Side-chain replacements in a minibinder for a cupin domain protein

The target is a cupin type-2 domain-containing protein from a Gammaproteobacteria bacterium: MGWGYELIWASNEKYCGKIMVFTKKGAKFSMHFHKDKDETWFVNNGVFKLNWIDTKDATLYSQELKEGDSWHNPPCQPHQLVCMSNSGSVSEVSTPDHSDDNYRIVKGDSQKDSKNNPEKK

The starting design is an 88-residue helical minibinder: SQKEIDEAQKKIFKKIMDIEIDKLKKEVLAKGLNKSQKKRYDNFIKVYNEYSGIFLDNLVEDTKDLERYKEAVQPFLQLMITMLLNVL

Co-folded model of the target and the binder:
């Protein structure tokens, strides 16, 4: 992926666990939402900017997440992480992960690098 | 030309979304909005105006498959509908 890579360490019909590794300052995945997936993040290391849209007031919010912080992304809540440190990683636990449940609103690094793969975040 | 086809497809789906959103705007405004509802309504208008075009531009670049295009538009439209209903 243009922003880094994912390590999936658990995946079954009930839950998924993965680690997202961001490999450089400014690395970001797309702003997107999930129709069904319910996920929670835990920042292992690094400093991140979280951009998200609250559907209750139609407002884009930005806030910092750093080592030890957690964040819940319920279904249908748009979200994007931007790595603000030279590198960083985030653990994710979620309901089952399906590649067709990612709805991109704004491009991330995977879409900027001439690598034409529409399945990447 | 492929560029002309892409623009026509984008215009068609923009119009489909706009028709649904305009219909719901009319219903929401008919309720009479208090000050905080008006603020949420104005916020929604900004989000829709900014992201609907960006979303469609990105979708045209990501896929030339019309069926996949239609599958992505519906969830985005539903997200917009949810925000607009939350005005009330």
């Amino acid at each position: 992926m243009g922003w880094g890579y994912e390590l999936i360490w658990a995946s079954n019909e009930k839950y998924c666990g993965k680690i997202m590794v961001f490999t450089k300052k400014g690395a970001k995945f797309s702003m997107h939402f999930h129709k069904d997936k319910d996920e929670t993040w835990f920042v292992n290391n690094g400093v991140f900017k979280l951009n998200w849209i609250d559907t209750k007031d139609a407002t884009l919010y930005s806030q910092e997440l750093k080592e030890g912080d957690s964040w819940h992304n319920p279904p249908c809540q748009p979200h994007q992480l931007v790595c603000m440190s030279n590198s960083g990683s985030v653990s994710e636990v979620s309901t089952p992960d399906h590649s067709d449940d990612n709805y991109r609103i704004v491009k991330g690094d995977s879409q900027k690098d001439s690598k034409n793969n529409p399945e990447k975040k | 030309s492929q560029k002309e086809i892409d623009e026509a497809q984008k215009k068609i789906f923009k119009k489909i979304m706009d028709i649904e959103i305009d219909k719901l705007k009319k219903e929401v405004l008919a309720k009479g909005l208090n000050k905080s509802q008006k603020k949420r309504y104005d916020n929604f208008i900004k989000v829709y105006n900014e992201y609907s075009g960006i979303f469609l531009d990105n979708l045209v670049e990501d896929t030339k498959d019309l069926e996949r295009y239609k599958e992505a538009v519906q969830p985005f439209l539903q997200l917009m509908i949810t925000m607009l209903l939350n005005v009330l």

The site combines the target's strand residues F33, I53, A58, T59 and Y103 through V106 with loop residues such as T55, K56, D57, C76, P78 and K107. The binder meets it with helix 2, including R40 through D62, and helix 3, including P75 through N86. All structures and effects on binding here are computed predictions, not measurements. Every replacement is in the binder and is judged against the baseline, the best design so far.

Round 1. Is R68S/M83F expected to keep, gain or lose binding?

Result: Likely to lose a great deal, with no reliable bound structure emerging. In helix 3, R68 has no stable target contact, while M83 rests against the target's I53, T55 and A58. A rigid ring may fit there less well than flexible methionine, though the two changes cannot be separated.

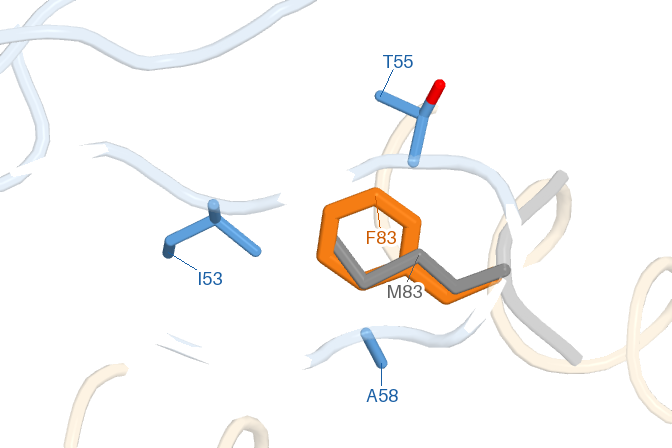
M83F beside target I53, T55 and A58, with the old side chain gray, the new one orange and target residues blue. In every panel, a dashed line is a polar contact in that particular model; the discussion ignores those that don't recur across predictions.

Round 2. Would you expect Y51W/E61Q to help the binder engage the target?

Result: No, it should hinder engagement. In helix 2, tryptophan keeps tyrosine's contacts with target I53 and I105 but exchanges V106 for M31, and binder M83 loses target I53. Glutamine reduces the salt bridge with target K107 to a hydrogen bond. Either the bulk or the missing charge could be responsible.

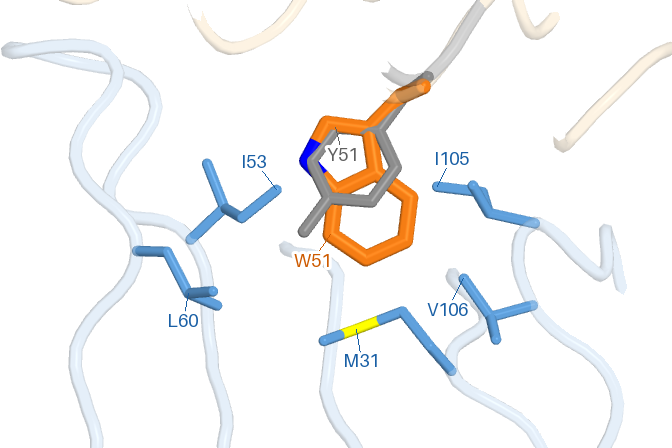
Y51W among target M31, I53, L60, I105 and V106.

Round 3. Does E71R/L79I leave predicted binding unchanged?

Result: No, it goes down. In helix 3, either residue at 71 only grazes target Y103. Isoleucine at 79 keeps target F33 and C76 but loses P78, so branching near the backbone may suit this spot less well.

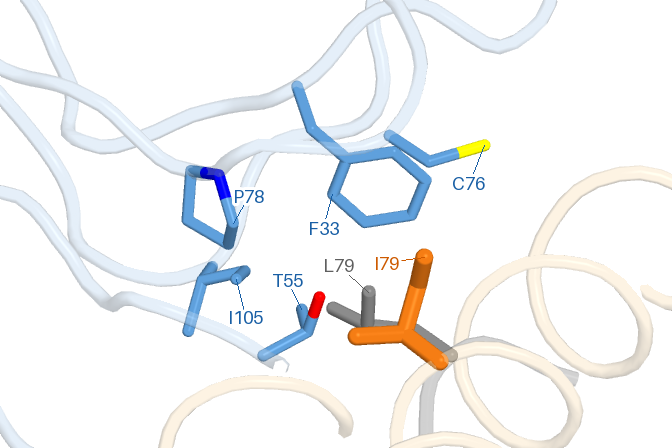
L79I with target F33, T55, C76, P78 and I105.

Round 4. What is the predicted effect of F76Y on binding?

Result: Positive. This helix 3 ring still lies against target I105 and now meets F33 too, although binder M83 loses target I53. The wider contact may help in this setting; no hydrogen bond appears for the new hydroxyl. F76Y enters the baseline.

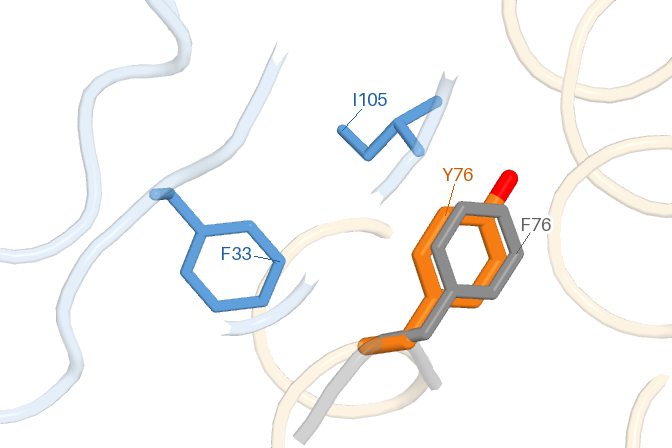
F76Y beside target F33 and I105.

Round 5. Is N43H/V47F/P75L/L79Y likely to keep, gain or lose binding?

Result: Likely to lose heavily, and the model cannot place the binder with confidence. In the baseline, N43 hydrogen-bonds to target T59 and the D57 backbone, V47 brushes target A58, and P75 and L79 flank target F33. Enlarging all four may crowd the interface.

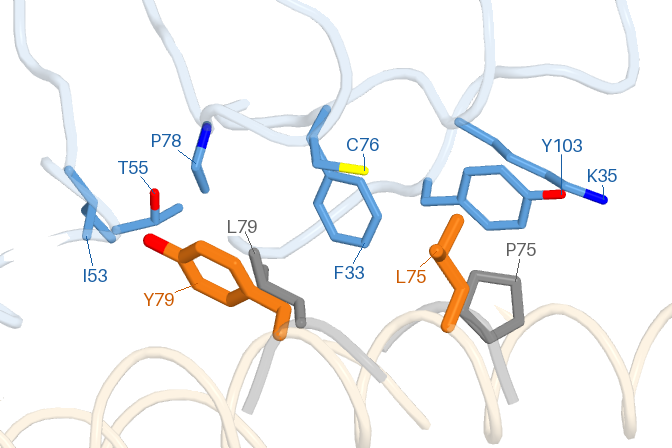
L79Y and P75L with target F33, K35, I53, T55, C76, P78 and Y103.

Round 6. Should V47I/P75V help the binder engage the target?

Result: Yes, it should help. Isoleucine firms up a faint contact with target A58. Valine keeps target F33 and Y103 and adds K35, while binder L79 loses target P78. Modest nonpolar additions may fill space better, and removing proline may steady helix 3. Both replacements join the baseline.

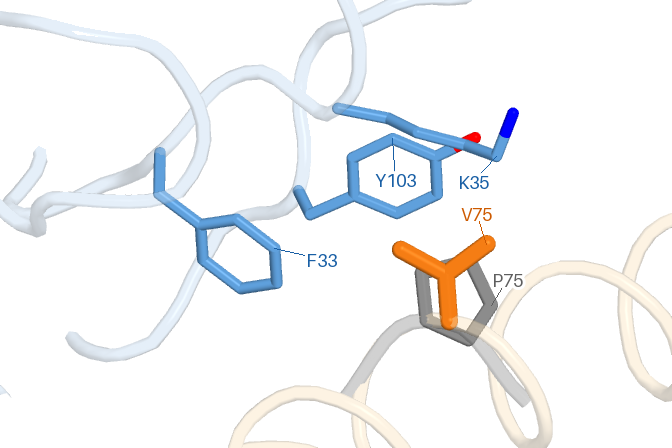
P75V near target F33, K35 and Y103.

Round 7. Does F44W/Y76I leave modelled binding unchanged?

Result: No, it falls sharply. W44 in helix 2 presses more closely against target A58, and I76 firms up tyrosine's now marginal contact with target F33, but binder Y51 loses target I53. These small shifts hardly explain so large a drop.

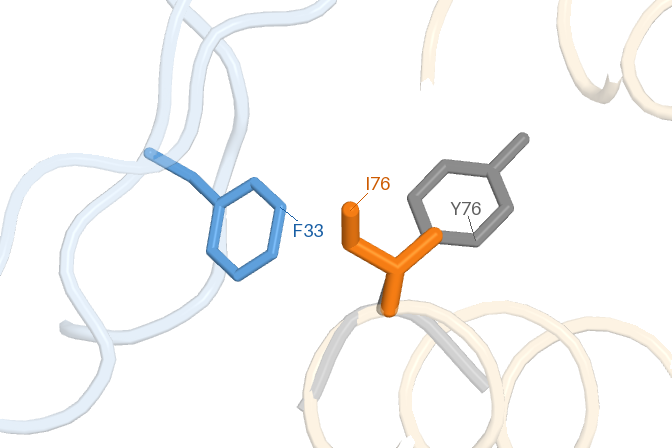
Y76I next to target F33.

Round 8. What is the expected effect of L79V/N86P on binding?

Result: Strongly negative. Valine still touches target F33 and C76, but proline gives up asparagine's hydrogen bond to the target's T55 backbone and its contact with K56. It may also distort the end of helix 3. Binder R40 gains hydrogen bonds to that target loop, while I47 loses target A58.

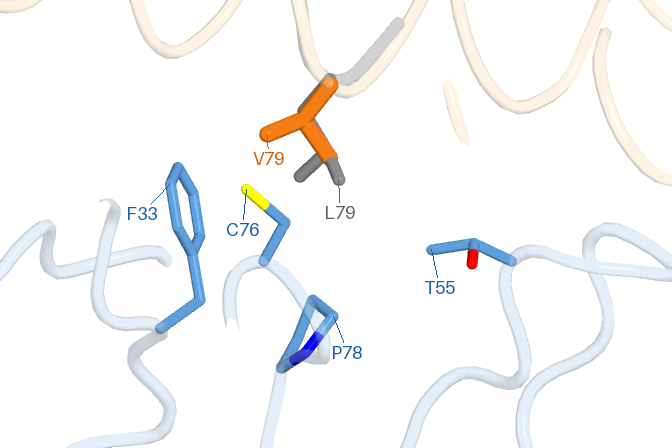
L79V with target F33, T55, C76 and P78.

Round 9. Is I47V/I54R/E61H/M83Y expected to keep, gain or lose binding?

Result: Likely to lose substantially. V47 and Y83 both add target I53, and R54 settles against target V106. However, H61 loses the salt bridge to target K107, and binder L79 loses target C76. The new contacts apparently cannot offset the missing charge pair or the bulk at 83.

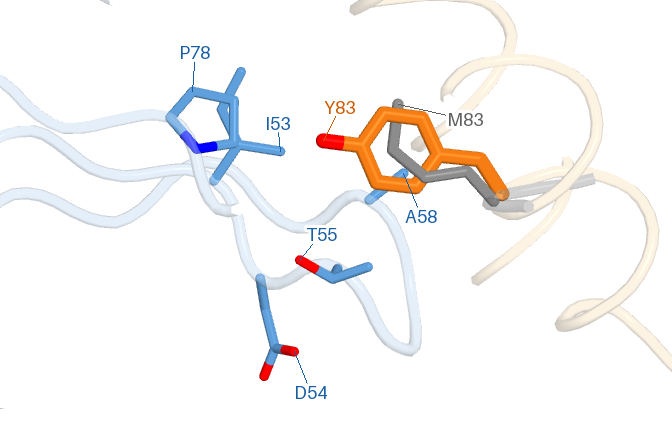
M83Y among target I53, D54, T55, A58 and P78.

Round 10. Would you expect V75D/L79V to help engagement?

Result: No, it should hinder it severely. Aspartate forms a salt bridge with target K35 and a hydrogen bond with Y103, but leaves F33. V79 keeps leucine's partners. Polar bonds may be poor payment for thinning the nonpolar cover over target F33.

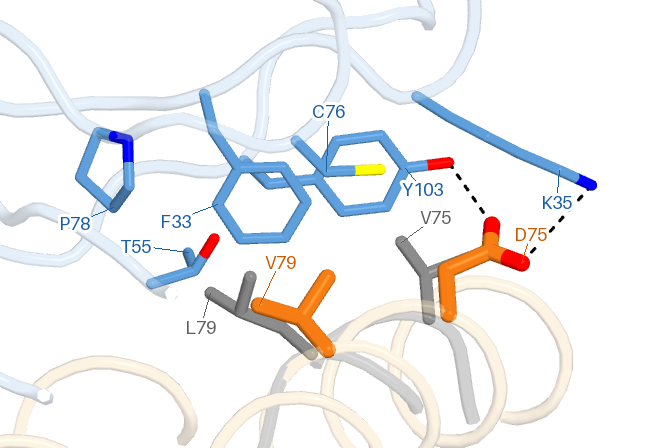
V75D and L79V with target F33, K35, T55, C76, P78 and Y103.

Round 11. Does E61Y/L79N leave predicted binding unchanged?

Result: No, it drops steeply. Y61 abandons target K107 for K115. N79 keeps target F33 and C76 and hydrogen-bonds to the C76 backbone, while binder I47 loses target A58. The broken salt bridge and a polar amide in a greasy patch are both plausible costs.

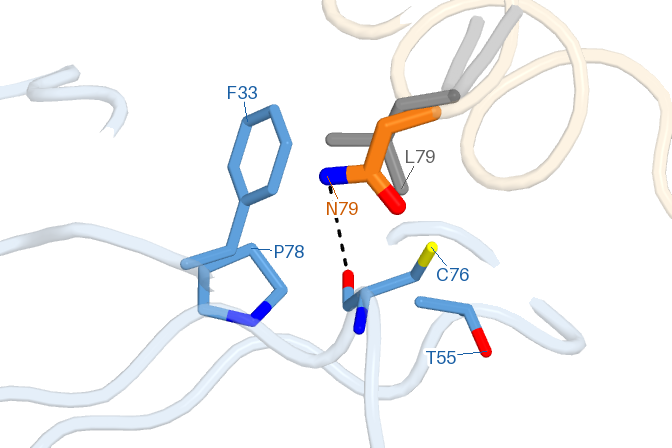
L79N beside target F33, T55, C76 and P78.

Round 12. What is the computed effect of D62T/R68Q/L79A/M83I on binding?

Result: Strongly negative, with no trustworthy complex. Threonine removes the charge that pairs with target R104, and glutamine replaces an arginine that only skims target D100. The shorter residues at 79 and 83 probably leave gaps near target F33 and T55.

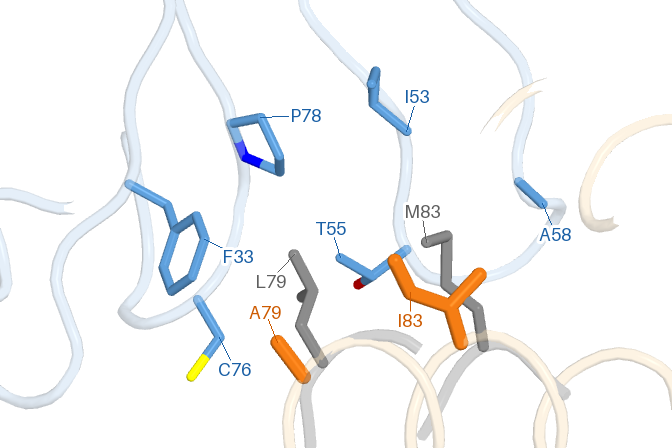
M83I and L79A with target F33, I53, T55, A58, C76 and P78.

Round 13. Is K3E/R40K/I54K/N58T likely to keep, gain or lose binding?

Result: Likely to gain. E3 in helix 1 makes no lasting target contact, K40 keeps target D57, and K54 still only grazes target I105 and V106. T58 gives up asparagine's hydrogen bond to the target's I105 backbone and lies against R104 and K107. Binder F55 now meets I105, including through a backbone-to-backbone hydrogen bond, and D62 fits closer to R104. Helix 2 may be better seated, though no single replacement can be credited. All four enter the baseline.

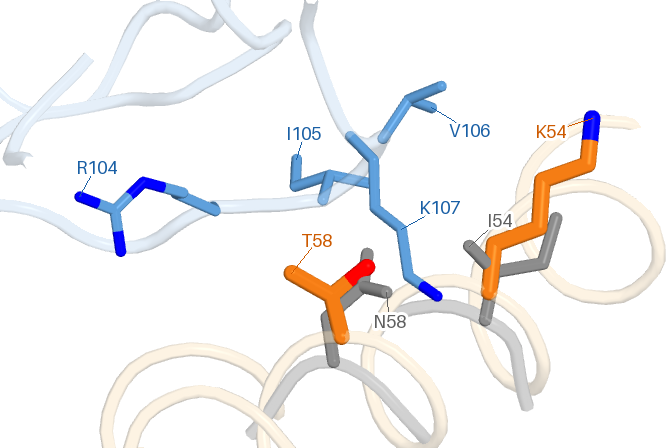
N58T and I54K along target R104, I105, V106 and K107.

Round 14. Should K54Q/F55I/E61L/E71K help the binder engage the target?

Result: No, it should hinder it. Q54 changes little, but I55 loses the backbone bond to target I105, L61 the salt bridge to target K107, and K71 the hydrogen bond that E71 now makes to target Y103. Binder R68 also releases target D100. These losses seem to outweigh new contacts from binder Y76.

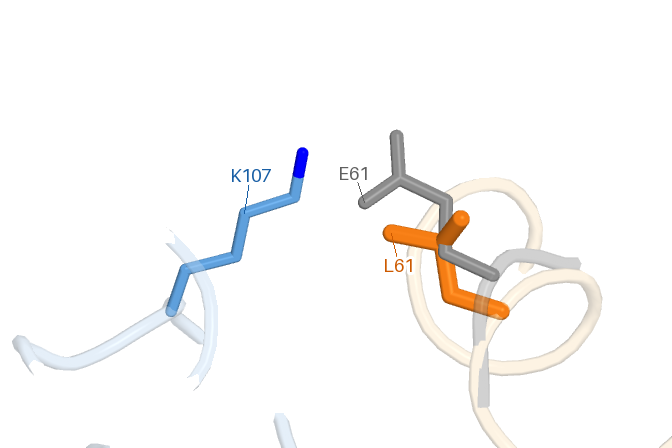
E61L beside target K107.

Round 15. Does F55L/R68Q leave modelled binding unchanged?

Result: No, it goes down. Leucine touches target I105 but lacks the backbone bond, and glutamine loses the hydrogen bonds that R68 now makes to the target's D100 and N102 backbone. Binder E71 also leaves target Y103. Phenylalanine may help position the main chain, and arginine's reach may anchor the loop.

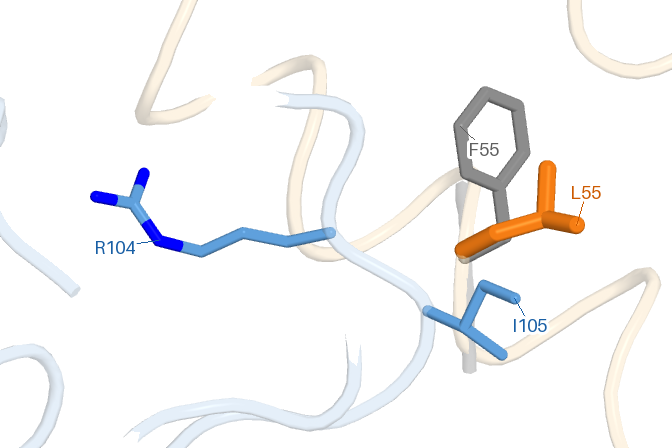
F55L near target R104 and I105.

Round 16. What is the predicted effect of Y76F on binding?

Result: Neutral. Either ring rests against target I105, and binder M83 regains target I53. The hydroxyl that helped in round 4 seems dispensable in this changed setting. The baseline keeps Y76.

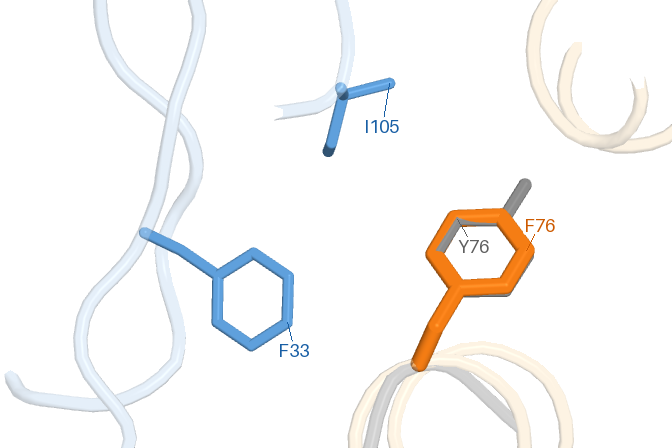
Y76F with target F33 and I105.

Round 17. Is V60F/Y76F expected to keep, gain or lose binding?

Result: Likely to keep it. Position 60 in helix 2 has no persistent target contact with either residue, which probably explains its tolerance. F76 only brushes target F33 and I105, and other contacts shift with little net effect. The baseline stands.

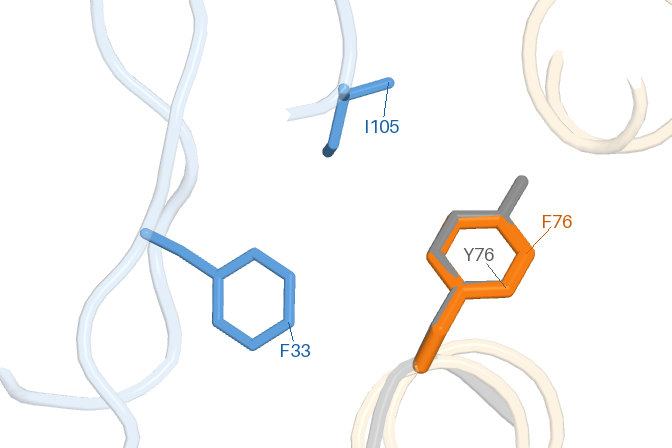
Y76F alongside target F33 and I105.

Round 18. Would you expect Y51F/D62L/L79R/N86F to help engagement?

Result: No, it should hinder it greatly, and the binding geometry becomes uncertain. Position 51 loses only a hydroxyl, but L62 cannot pair with target R104, and the side chain of F86 cannot hydrogen-bond to target T55. R79 would bring charge to target F33 and C76. Any of these could contribute.

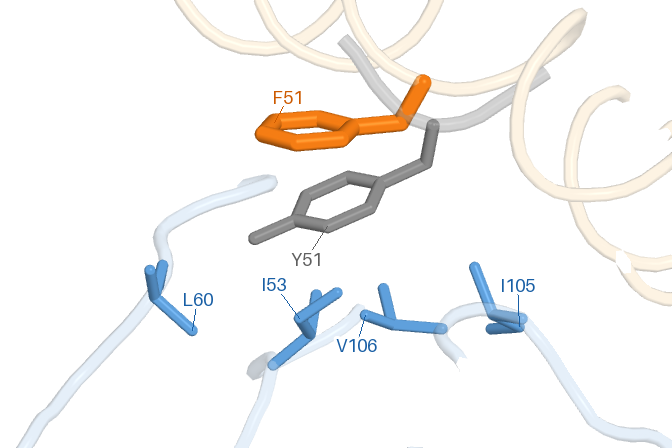
Y51F near target I53, L60, I105 and V106, with the variant superimposed on the baseline's pose.

Round 19. Does Y51F/E61L/D62A/M83F leave predicted binding unchanged?

Result: No, it falls a long way. F51 retains target I53, I105 and V106, and F83 adds target I53. Yet L61 and A62 erase the salt bridges to target K107 and R104, and binder F55 and R68 lose contacts. The missing charges are a likely cause, though the new rings may share the cost.

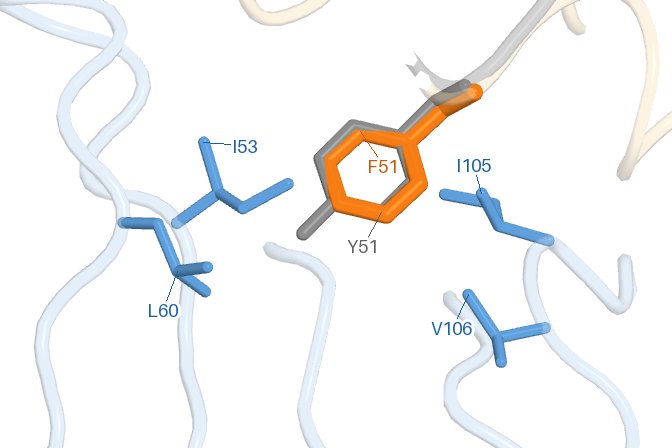
Y51F among target I53, L60, I105 and V106.

The best design comes from round 13 and carries K3E/R40K/V47I/I54K/N58T/P75V/F76Y. It has a confidently modelled interface and is predicted to bind far better than the start: SQEEIDEAQKKIFKKIMDIEIDKLKKEVLAKGLNKSQKKKYDNFIKIYNEYSGKFLDTLVEDTKDLERYKEAVQVYLQLMITMLLNVL

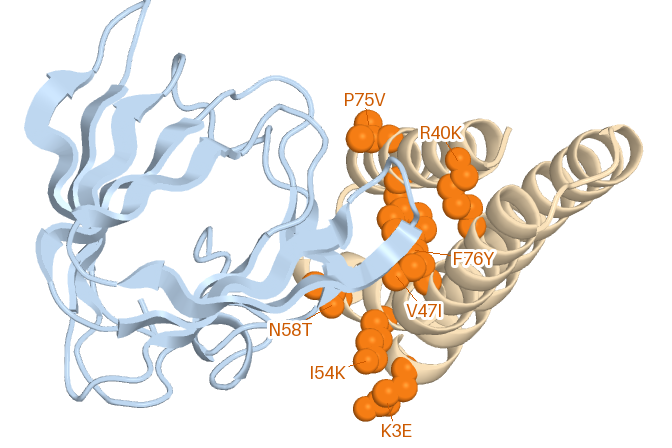
The final complex, target pale blue and binder pale orange, with side chains that differ from the start as orange spheres.

For this target, the predictions favor a close nonpolar fit from the binder: I47 at target A58, V75 and L79 around target F33, and flexible M83 at target T55 and A58. They favor aromatic rings at target I105, supplied by Y51, F55 and either tyrosine or phenylalanine at 76, with compact T58 nearby.

Around this core, they favor acidic E61 and D62 opposite target K107 and R104. Hydrogen bonds run from binder R68 to the target's D100 and N102 backbone, from E71 to target Y103, from N43 to target D57 and T59, and from N86 to target T55.

They argue against removing those acids, placing polar side chains over target F33, putting proline at 86, or replacing L79 or M83. Every variant with such a change is predicted to bind less well, though each carries other replacements too, so these preferences remain inferences.